Mutating a minibinder against a bacterial carrier domain

Our starting design is a helical minibinder of 69 residues, and its target is a bacterial carrier domain-containing protein. The structures and binding effects described here all come from computation, and none has been measured.

The target sequence: MTEVSNWLLSWFEQRGPVPGTTLEEKLQINYFESGLIDSMGVIELIAGVEDHFDIRFTERHFQERRFSFIGGLSEIIIQILQGEEGTNGVE

The starting binder: MEDSEIAKRFKDLFKLLFILLQDEDADEEEMEEAFEQAEEFLRRFETNGNDRSDRIFKLLIRALKERLQ

This is the structural model for those sequences.
Amino acid sequence: MTEVSNWLLSWFEQRGPVPGTTLEEKLQINYFESGLIDSMGVIELIAGVEDHFDIRFTERHFQERRFSFIGGLSEIIIQILQGEEGTNGVE
Amino acid sequence: MEDSEIAKRFKDLFKLLFILLQDEDADEEEMEEAFEQAEEFLRRFETNGNDRSDRIFKLLIRALKERLQ
Repeated sequence: MTEVSNWLLSWFEQRGPVPGTTLEEKLQINYFESGLIDSMGVIELIAGVEDHFDIRFTERHFQERRFSFIGGLSEIIIQILQGEEGTNGVE
Repeated sequence: MEDSEIAKRFKDLFKLLFILLQDEDADEEEMEEAFEQAEEFLRRFETNGNDRSDRIFKLLIRALKERLQ
């Protein structure tokens, strides 16, 4: 369980029960197609993520199917954060 | 058009764009129609939009345009 996925699950849980009994089950949910949130909820989610993690989603991110899954979205966020940290040329 | 109808139209268009962008097999003509409808919506109602909502909606439109190229 990562800091990002924990934050996302907390965000969804504040708005209603998330189906599933385990972390893994909840991460596999398509939050839009399952009806956990609607269009305005997606906007709030995107804005909330960008504000909290100080990142910006690009056009290409919205074209990835995993964007609609709680676990998949956390992976995208992690990759954005890792790319910013990697720019300092550790190697 | 009433505010509730504008809000419903926005939600419907947002849903359409969001679904189409994640469908690798989306029909090109369907994407073109969605693009045109979304741009027309912005032209008519942009001054009423939340800056954050407008920015994200515009980002989806740009993503769709990129995919159509």

The binder lies on the target with its first and third helices. From helix 1, F10, F14 and F18 cover a largely hydrophobic stretch formed by target F32, M40, V42, I43 and F67, while Q22 hydrogen-bonds to target S68. From helix 3, I56 rests on target I43 and I46, and L59 and L60 meet target F62. Alongside, binder R52 and R55 form salt bridges with target D51 and E50, respectively. Each mutant is built on the running best and compared with it, beginning with this design.

1. For the F18Y/I56T/E66S mutant, the predicted strength of binding shrinks sharply. The new tyrosine hydrogen-bonds to target Y31 and S68 but loses target F67. The smaller, more polar T56 gives up the isoleucine's packing on target I43 and I46, and S66 no longer hydrogen-bonds to target Q63. Plausibly, the new polar contacts cannot repay the lost packing. We keep the starting design.

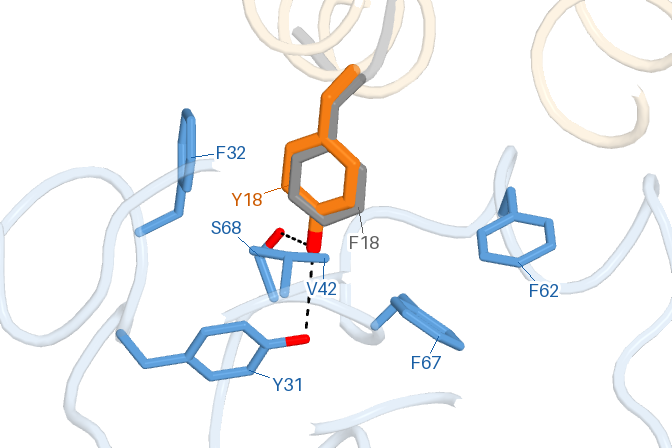
F18Y near target Y31, F32, V42 and S68, with the old side chain in gray, the new one in orange and target residues in blue. The close-ups each come from a single predicted structure, whose polar contacts are dashed; the text goes by what most predictions agree on, which may be fewer bonds.

2. Once F14S/K15T/Q22W is introduced, the modelled interaction with the target strengthens. Where glutamine touched target R65 and S68, tryptophan spreads over F32 and F67 as well and hydrogen-bonds to the backbone of target F62. T15 trades contact with target F32 for a hydrogen bond to S39. S14 surrenders most of the phenylalanine's packing, but binder F18 now reaches target S39 and I43, and binder K11 pairs with target D38. A large ring suits that aromatic patch, though the three mutations share the credit. This becomes the running best.

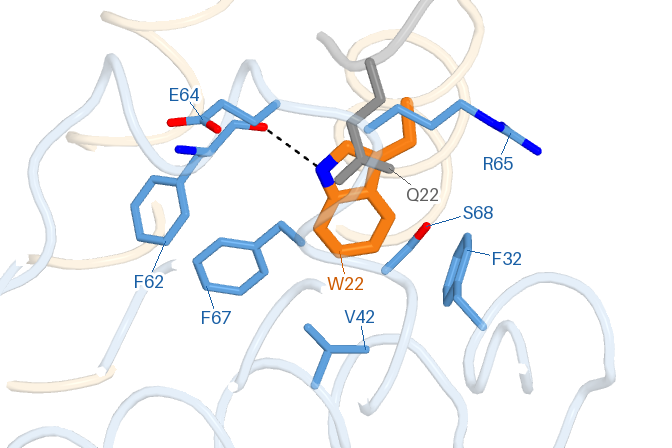
Q22W among target F32, F62, R65, F67 and S68.

3. G49I/L59R yields a binder that is expected to grip the target more firmly than the running best. Leucine at 59 simply leaned on target F62. Arginine keeps that contact, lies along target R56 despite their like charges, hydrogen-bonds to the backbone of target F57, and takes over the salt bridge to target E50 from binder R55. Its long stem and charged tip seem well matched to this mixed surface. I49, in a loop, makes no lasting contact, though it could act indirectly. Both mutations go forward.

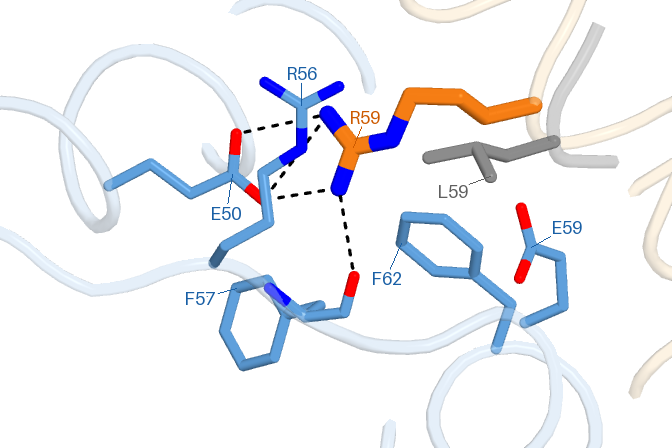
L59R beside target E50, R56, F57 and F62.

4. With K11L/F18H/R59H, the computed strength of binding falls steeply. L11 still touches target M40 but cannot form a salt bridge with D38. H18 gains a hydrogen bond to target S39 while leaving the hydrophobic I43 and I46. H59 turns to target E59 and loses the links to E50 and F57. Any of these losses could matter, and the mutant is set aside.

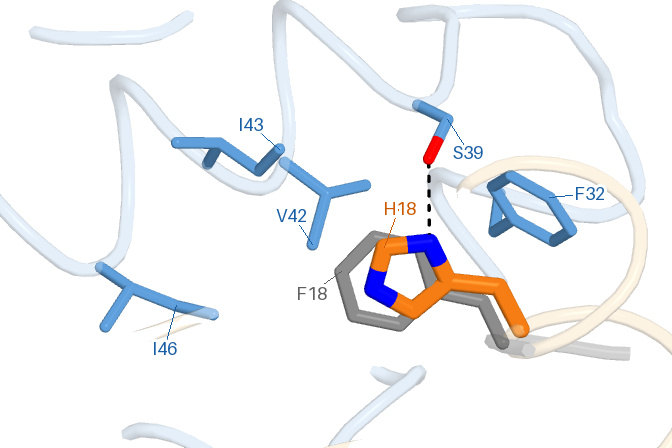
F18H with target F32, S39, V42, I43 and I46.

5. Once K11H/L21F/I56F is in place, the predicted interaction weakens greatly. H11 holds target D38 by a hydrogen bond in place of a salt bridge. F21 settles on target Q63, which the leucine only grazed. F56 meets the same target residues as isoleucine did, while neighbouring binder L60 comes off target F62. The bulkier rings may be crowding the interface. The running best stands.

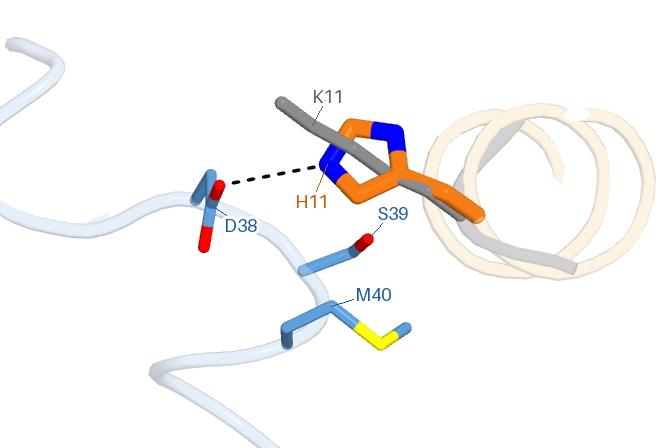
K11H next to target D38, S39 and M40.

6. T15Y/L60Y/R62N gives a binder modelled to hold the target far less firmly. Y15 exchanges the hydrogen bond to target S39 for packing on F32. Y60 adds target I46 to its contact with F62, and N62 replaces the salt bridge to target E59 with a hydrogen bond. Meanwhile binder F18 loses I46, so the added bulk may be displacing existing packing. We keep none of these mutations.

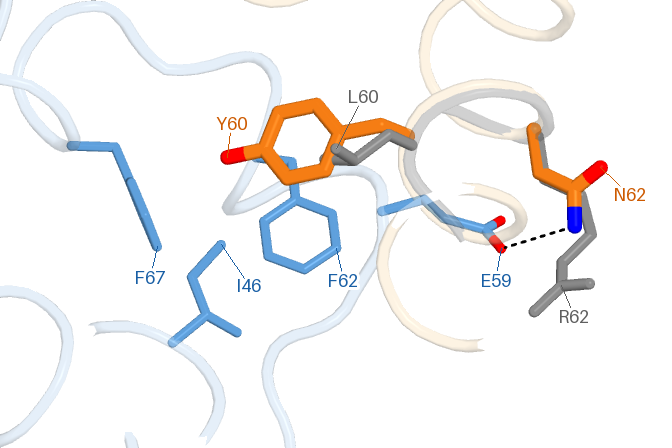
L60Y and R62N near target I46, E59 and F62.

7. For R59K/R62Y, the predicted strength of binding stays about the same. Lysine preserves the contacts with target F62 and the F57 backbone, and although it lets go of target E50, binder R55 resumes that salt bridge. Y62 rests on target E59 without the former charge pairing. Apparently either long, basic side chain can serve at 59. With no gain, the running best stays.

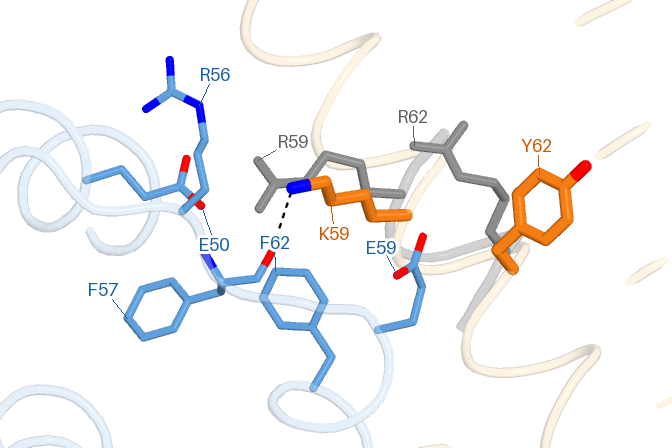
R59K and R62Y with target E50, F57, E59 and F62.

8. Once K11D/F18I/A63F is introduced, the computed interaction becomes much weaker. D11 hydrogen-bonds to target S39, but it puts a negative charge where lysine paired with target D38. I18 falls short of target I43 and I46. F63 brings a large ring against target T58, E59 and F62 and loses alanine's backbone hydrogen bond to Q63. Charge reversal and crowding are both reasonable suspects, and we discard the mutant.

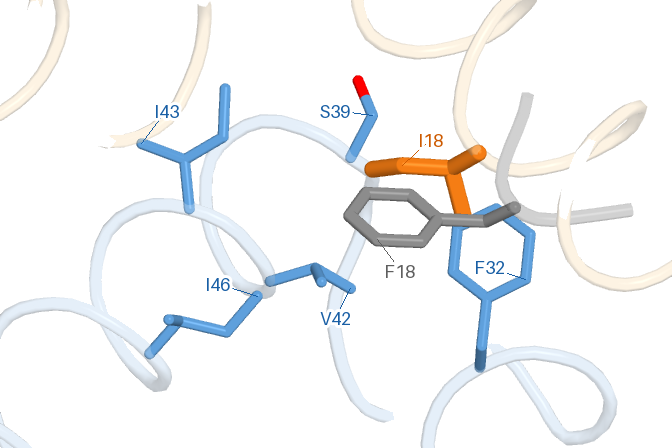
F18I facing target F32, S39, V42, I43 and I46.

9. F18L/L60F/R67T yields a binder predicted to grip about as firmly as the running best. L18 withdraws from target I43 and I46, while F60 extends from target F62 onto those same residues, perhaps compensating. T67 hardly reaches target Q63, on which arginine rested. Notice that leucine at 18 touches the same residues as isoleucine did, so those contacts alone cannot explain the previous mutant's drop. The running best is unchanged.

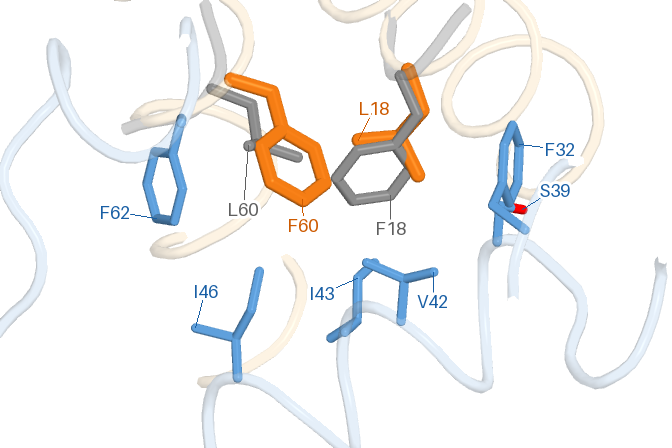
F18L and L60F around target F32, V42, I43, I46 and F62.

10. For the F18W/A63I/R67Q mutant, modelled binding declines severely. W18 keeps most of phenylalanine's partners but misses target I43. I63 presses on target E59, F62 and Q63 without the backbone hydrogen bond, and Q67 only brushes Q63. Binder L60 also loses target F62, which suggests that the larger side chains disturb how the helices sit. This mutant is dropped.

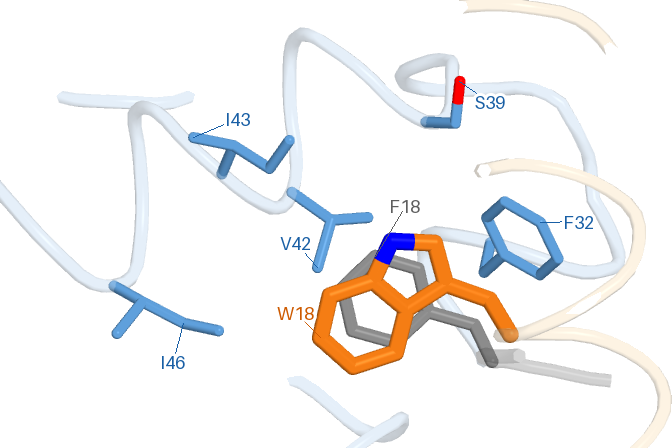
F18W against target F32, S39, V42, I43 and I46.

11. Once S53G/R67Q is introduced, the predicted interaction weakens. Position 53 scarcely touches target I43 as either serine or glycine, and Q67 rests on target Q63 as arginine did. These contacts do not explain the loss, although glycine generally destabilizes a helix and may do so here. We stay with the running best.

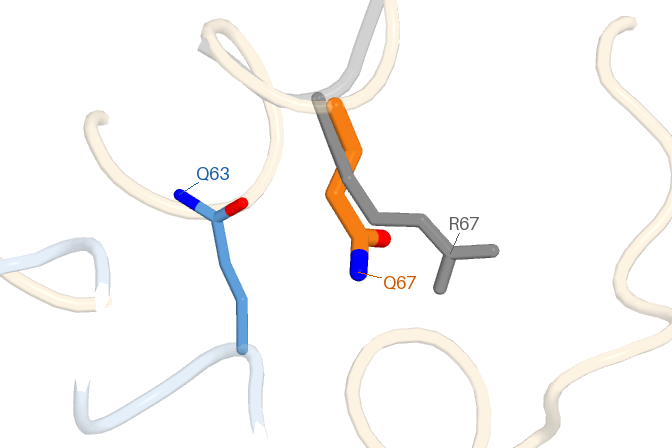
R67Q beside target Q63.

12. L21P/E66D produces a binder expected to hold on far more loosely. D66 retains the hydrogen bond to target Q63, and P21 loses only marginal contact with target F62 and Q63. Farther along helix 1, however, binder F10 leaves target I43 and binder K11 leaves target D38. Proline lacks the backbone hydrogen that a helix needs, so distortion is a likely contributor. Neither mutation is kept.

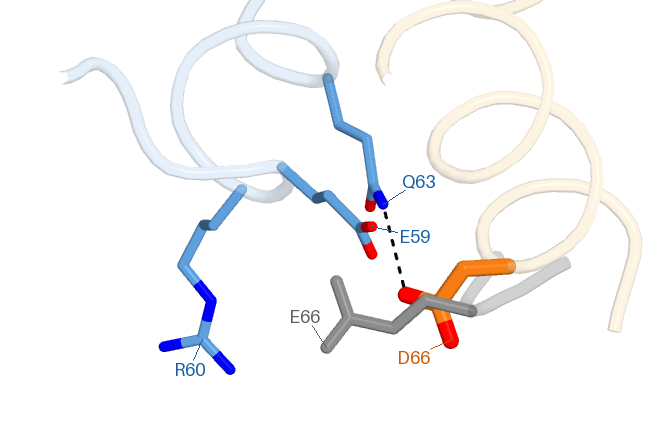
E66D near target E59, R60 and Q63.

13. For F10Y/L21Y, the computed strength of binding drops a long way. Y10 stays on target M40 but loses I43, possibly because a hydroxyl is unwelcome on that hydrophobic surface. Y21, like leucine, only skims target F62 and Q63, so its contacts tell us little about its share in the result. The running best holds.

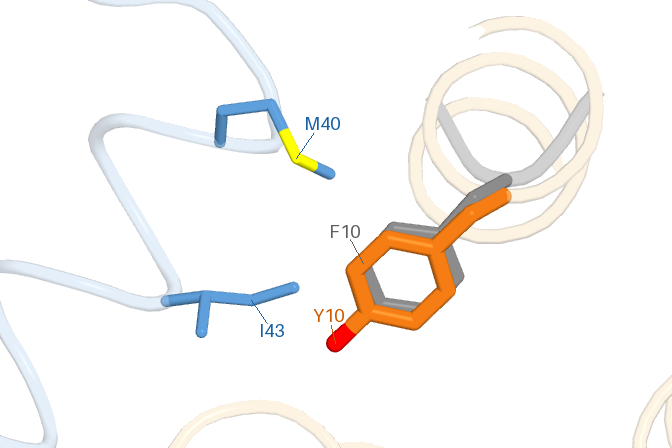
F10Y with target M40 and I43.

14. Once W22T/R59M/A63P is introduced, the modelled interaction weakens drastically. T22 offers a hydrogen bond to target S68 in place of tryptophan's broad packing. M59 touches target T58, E59 and F62 but lacks the polar links to E50 and F57. P63 loses target F62 and puts a proline into helix 3. With both helices affected, we cannot single out a cause, and we set the mutant aside.

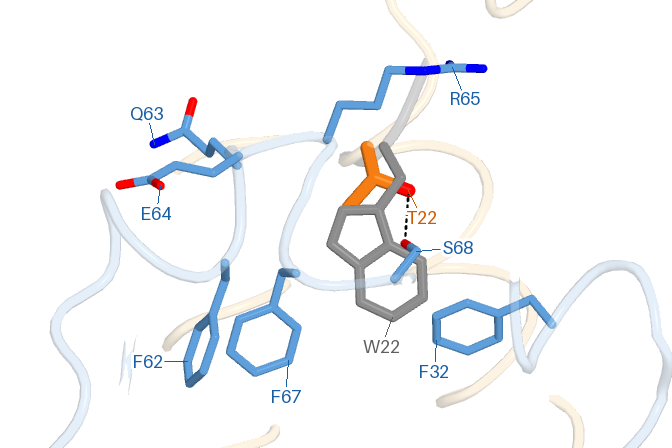
W22T among target F32, F62, R65, F67 and S68.

15. F18Y/L21Y/R59H yields a binder predicted to grip far less firmly. No reliable bound arrangement emerges, so we have no new contacts to interpret. The mutations replace the phenylalanine spanning target F32 to I46 and the arginine paired with target E50, and each has already appeared in another much weaker mutant. The running best remains.

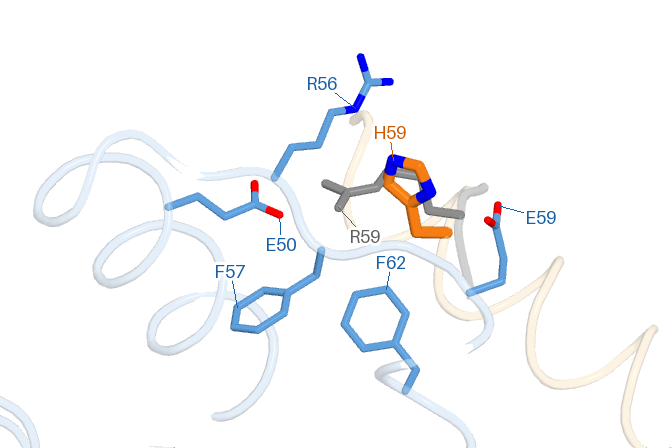
R59H with target E50, R56, F57, E59 and F62.

16. For the L21A/A63V mutant, predicted binding shrinks sharply. A21 is as marginal at the interface as leucine was. V63 lies against target E59, F62 and Q63 but loses the backbone hydrogen bond to Q63. Valine may be too bulky for this close approach, or leucine may support the binder in a way its target contacts do not show. We keep neither.

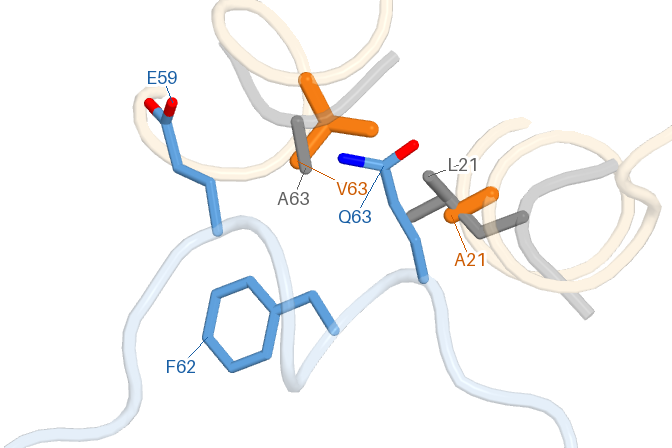
A63V and L21A near target E59, F62 and Q63.

17. Once F18L/R52T/R67K is introduced, the computed interaction persists essentially unaltered. L18 again covers target F32, S39 and V42 without reaching I43 or I46, this time with no larger residue at 60 to compensate. T52 gives up the salt bridge to target D51, and K67 keeps the contact with target Q63. That salt bridge therefore looks dispensable. The running best is retained.

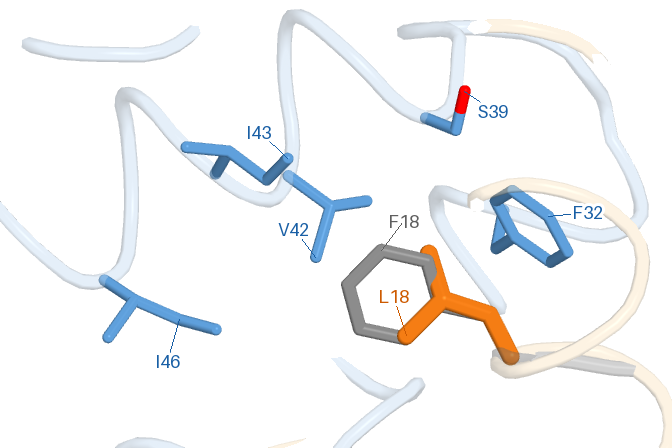
F18L beside target F32, S39, V42, I43 and I46.

18. F18L/W22F/E66Q gives a binder expected to hold the target about as firmly as the running best. L18 makes its familiar contacts, and Q66 preserves the hydrogen bond to target Q63. F22 still covers target F32, F67 and S68, though it loses V42, R65 and the hydrogen bond to the F62 backbone. We can infer that aromatic packing matters more here than that bond. Nothing is carried forward.

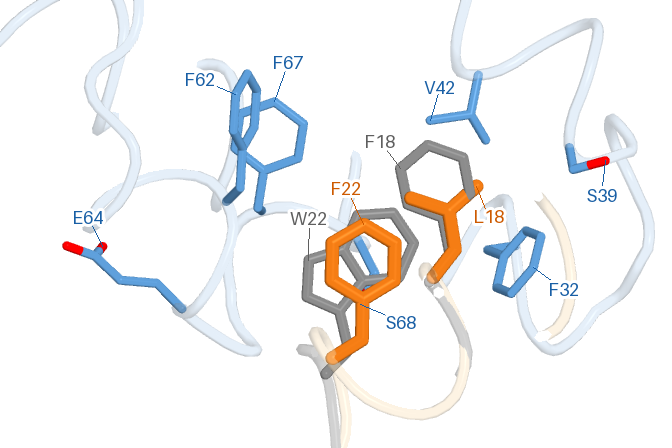
W22F and F18L with target F32, S39, V42, F67 and S68.

19. For I19K/R62T, the modelled strength of binding is roughly unchanged. K19 largely loses isoleucine's contact with target F32, and T62 touches target E59 without a salt bridge. Both original contacts seem to contribute little, and the running best stays.

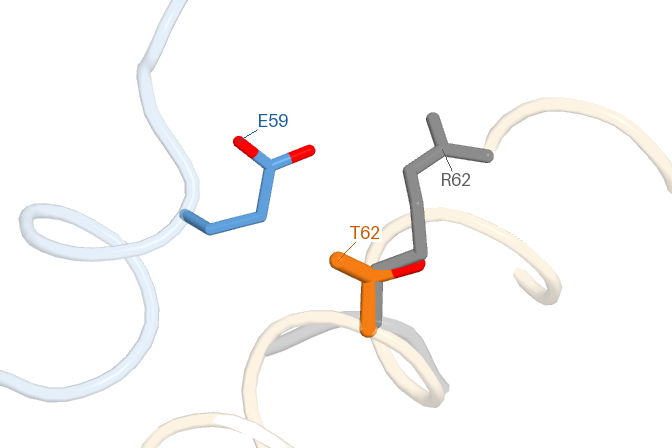
R62T next to target E59.

The best design overall is thus mutant 3, which carries F14S/K15T/Q22W/G49I/L59R. It is predicted to bind far better than the starting design, and its interface is modelled with confidence.

Its sequence: MEDSEIAKRFKDLSTLLFILLWDEDADEEEMEEAFEQAEEFLRRFETNINDRSDRIFKRLIRALKERLQ

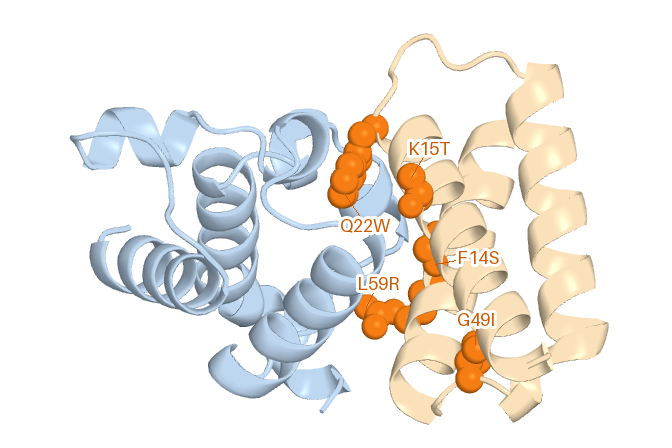
The final complex, with the target in pale blue, the binder in pale orange and side chains that differ from the start as orange spheres.

So what does this target want? The predictions favor hydrophobic coverage of its F32, M40, V42, I43, I46, F62 and F67. On the binder, that means phenylalanine at 10, phenylalanine or leucine at 18, tryptophan or phenylalanine at 22, isoleucine at 56, and leucine or phenylalanine at 60. Around this core, they favor lysine at 11 facing target D38, threonine at 15 by target S39, and arginine or lysine at 59, reaching the backbone of target F57. The salt bridges from binder positions 52 and 62 appear optional.

The predictions also favor leaving binder L21 and the small A63 alone, since every mutant altering either fares far worse. They argue against proline or glycine in the contacting helices, tyrosine, histidine or tryptophan at 18, and losing the positive charge at 11 or 59. Because the mutations always come in groups, these preferences are inferences from combinations, and firmest where the same pattern recurs.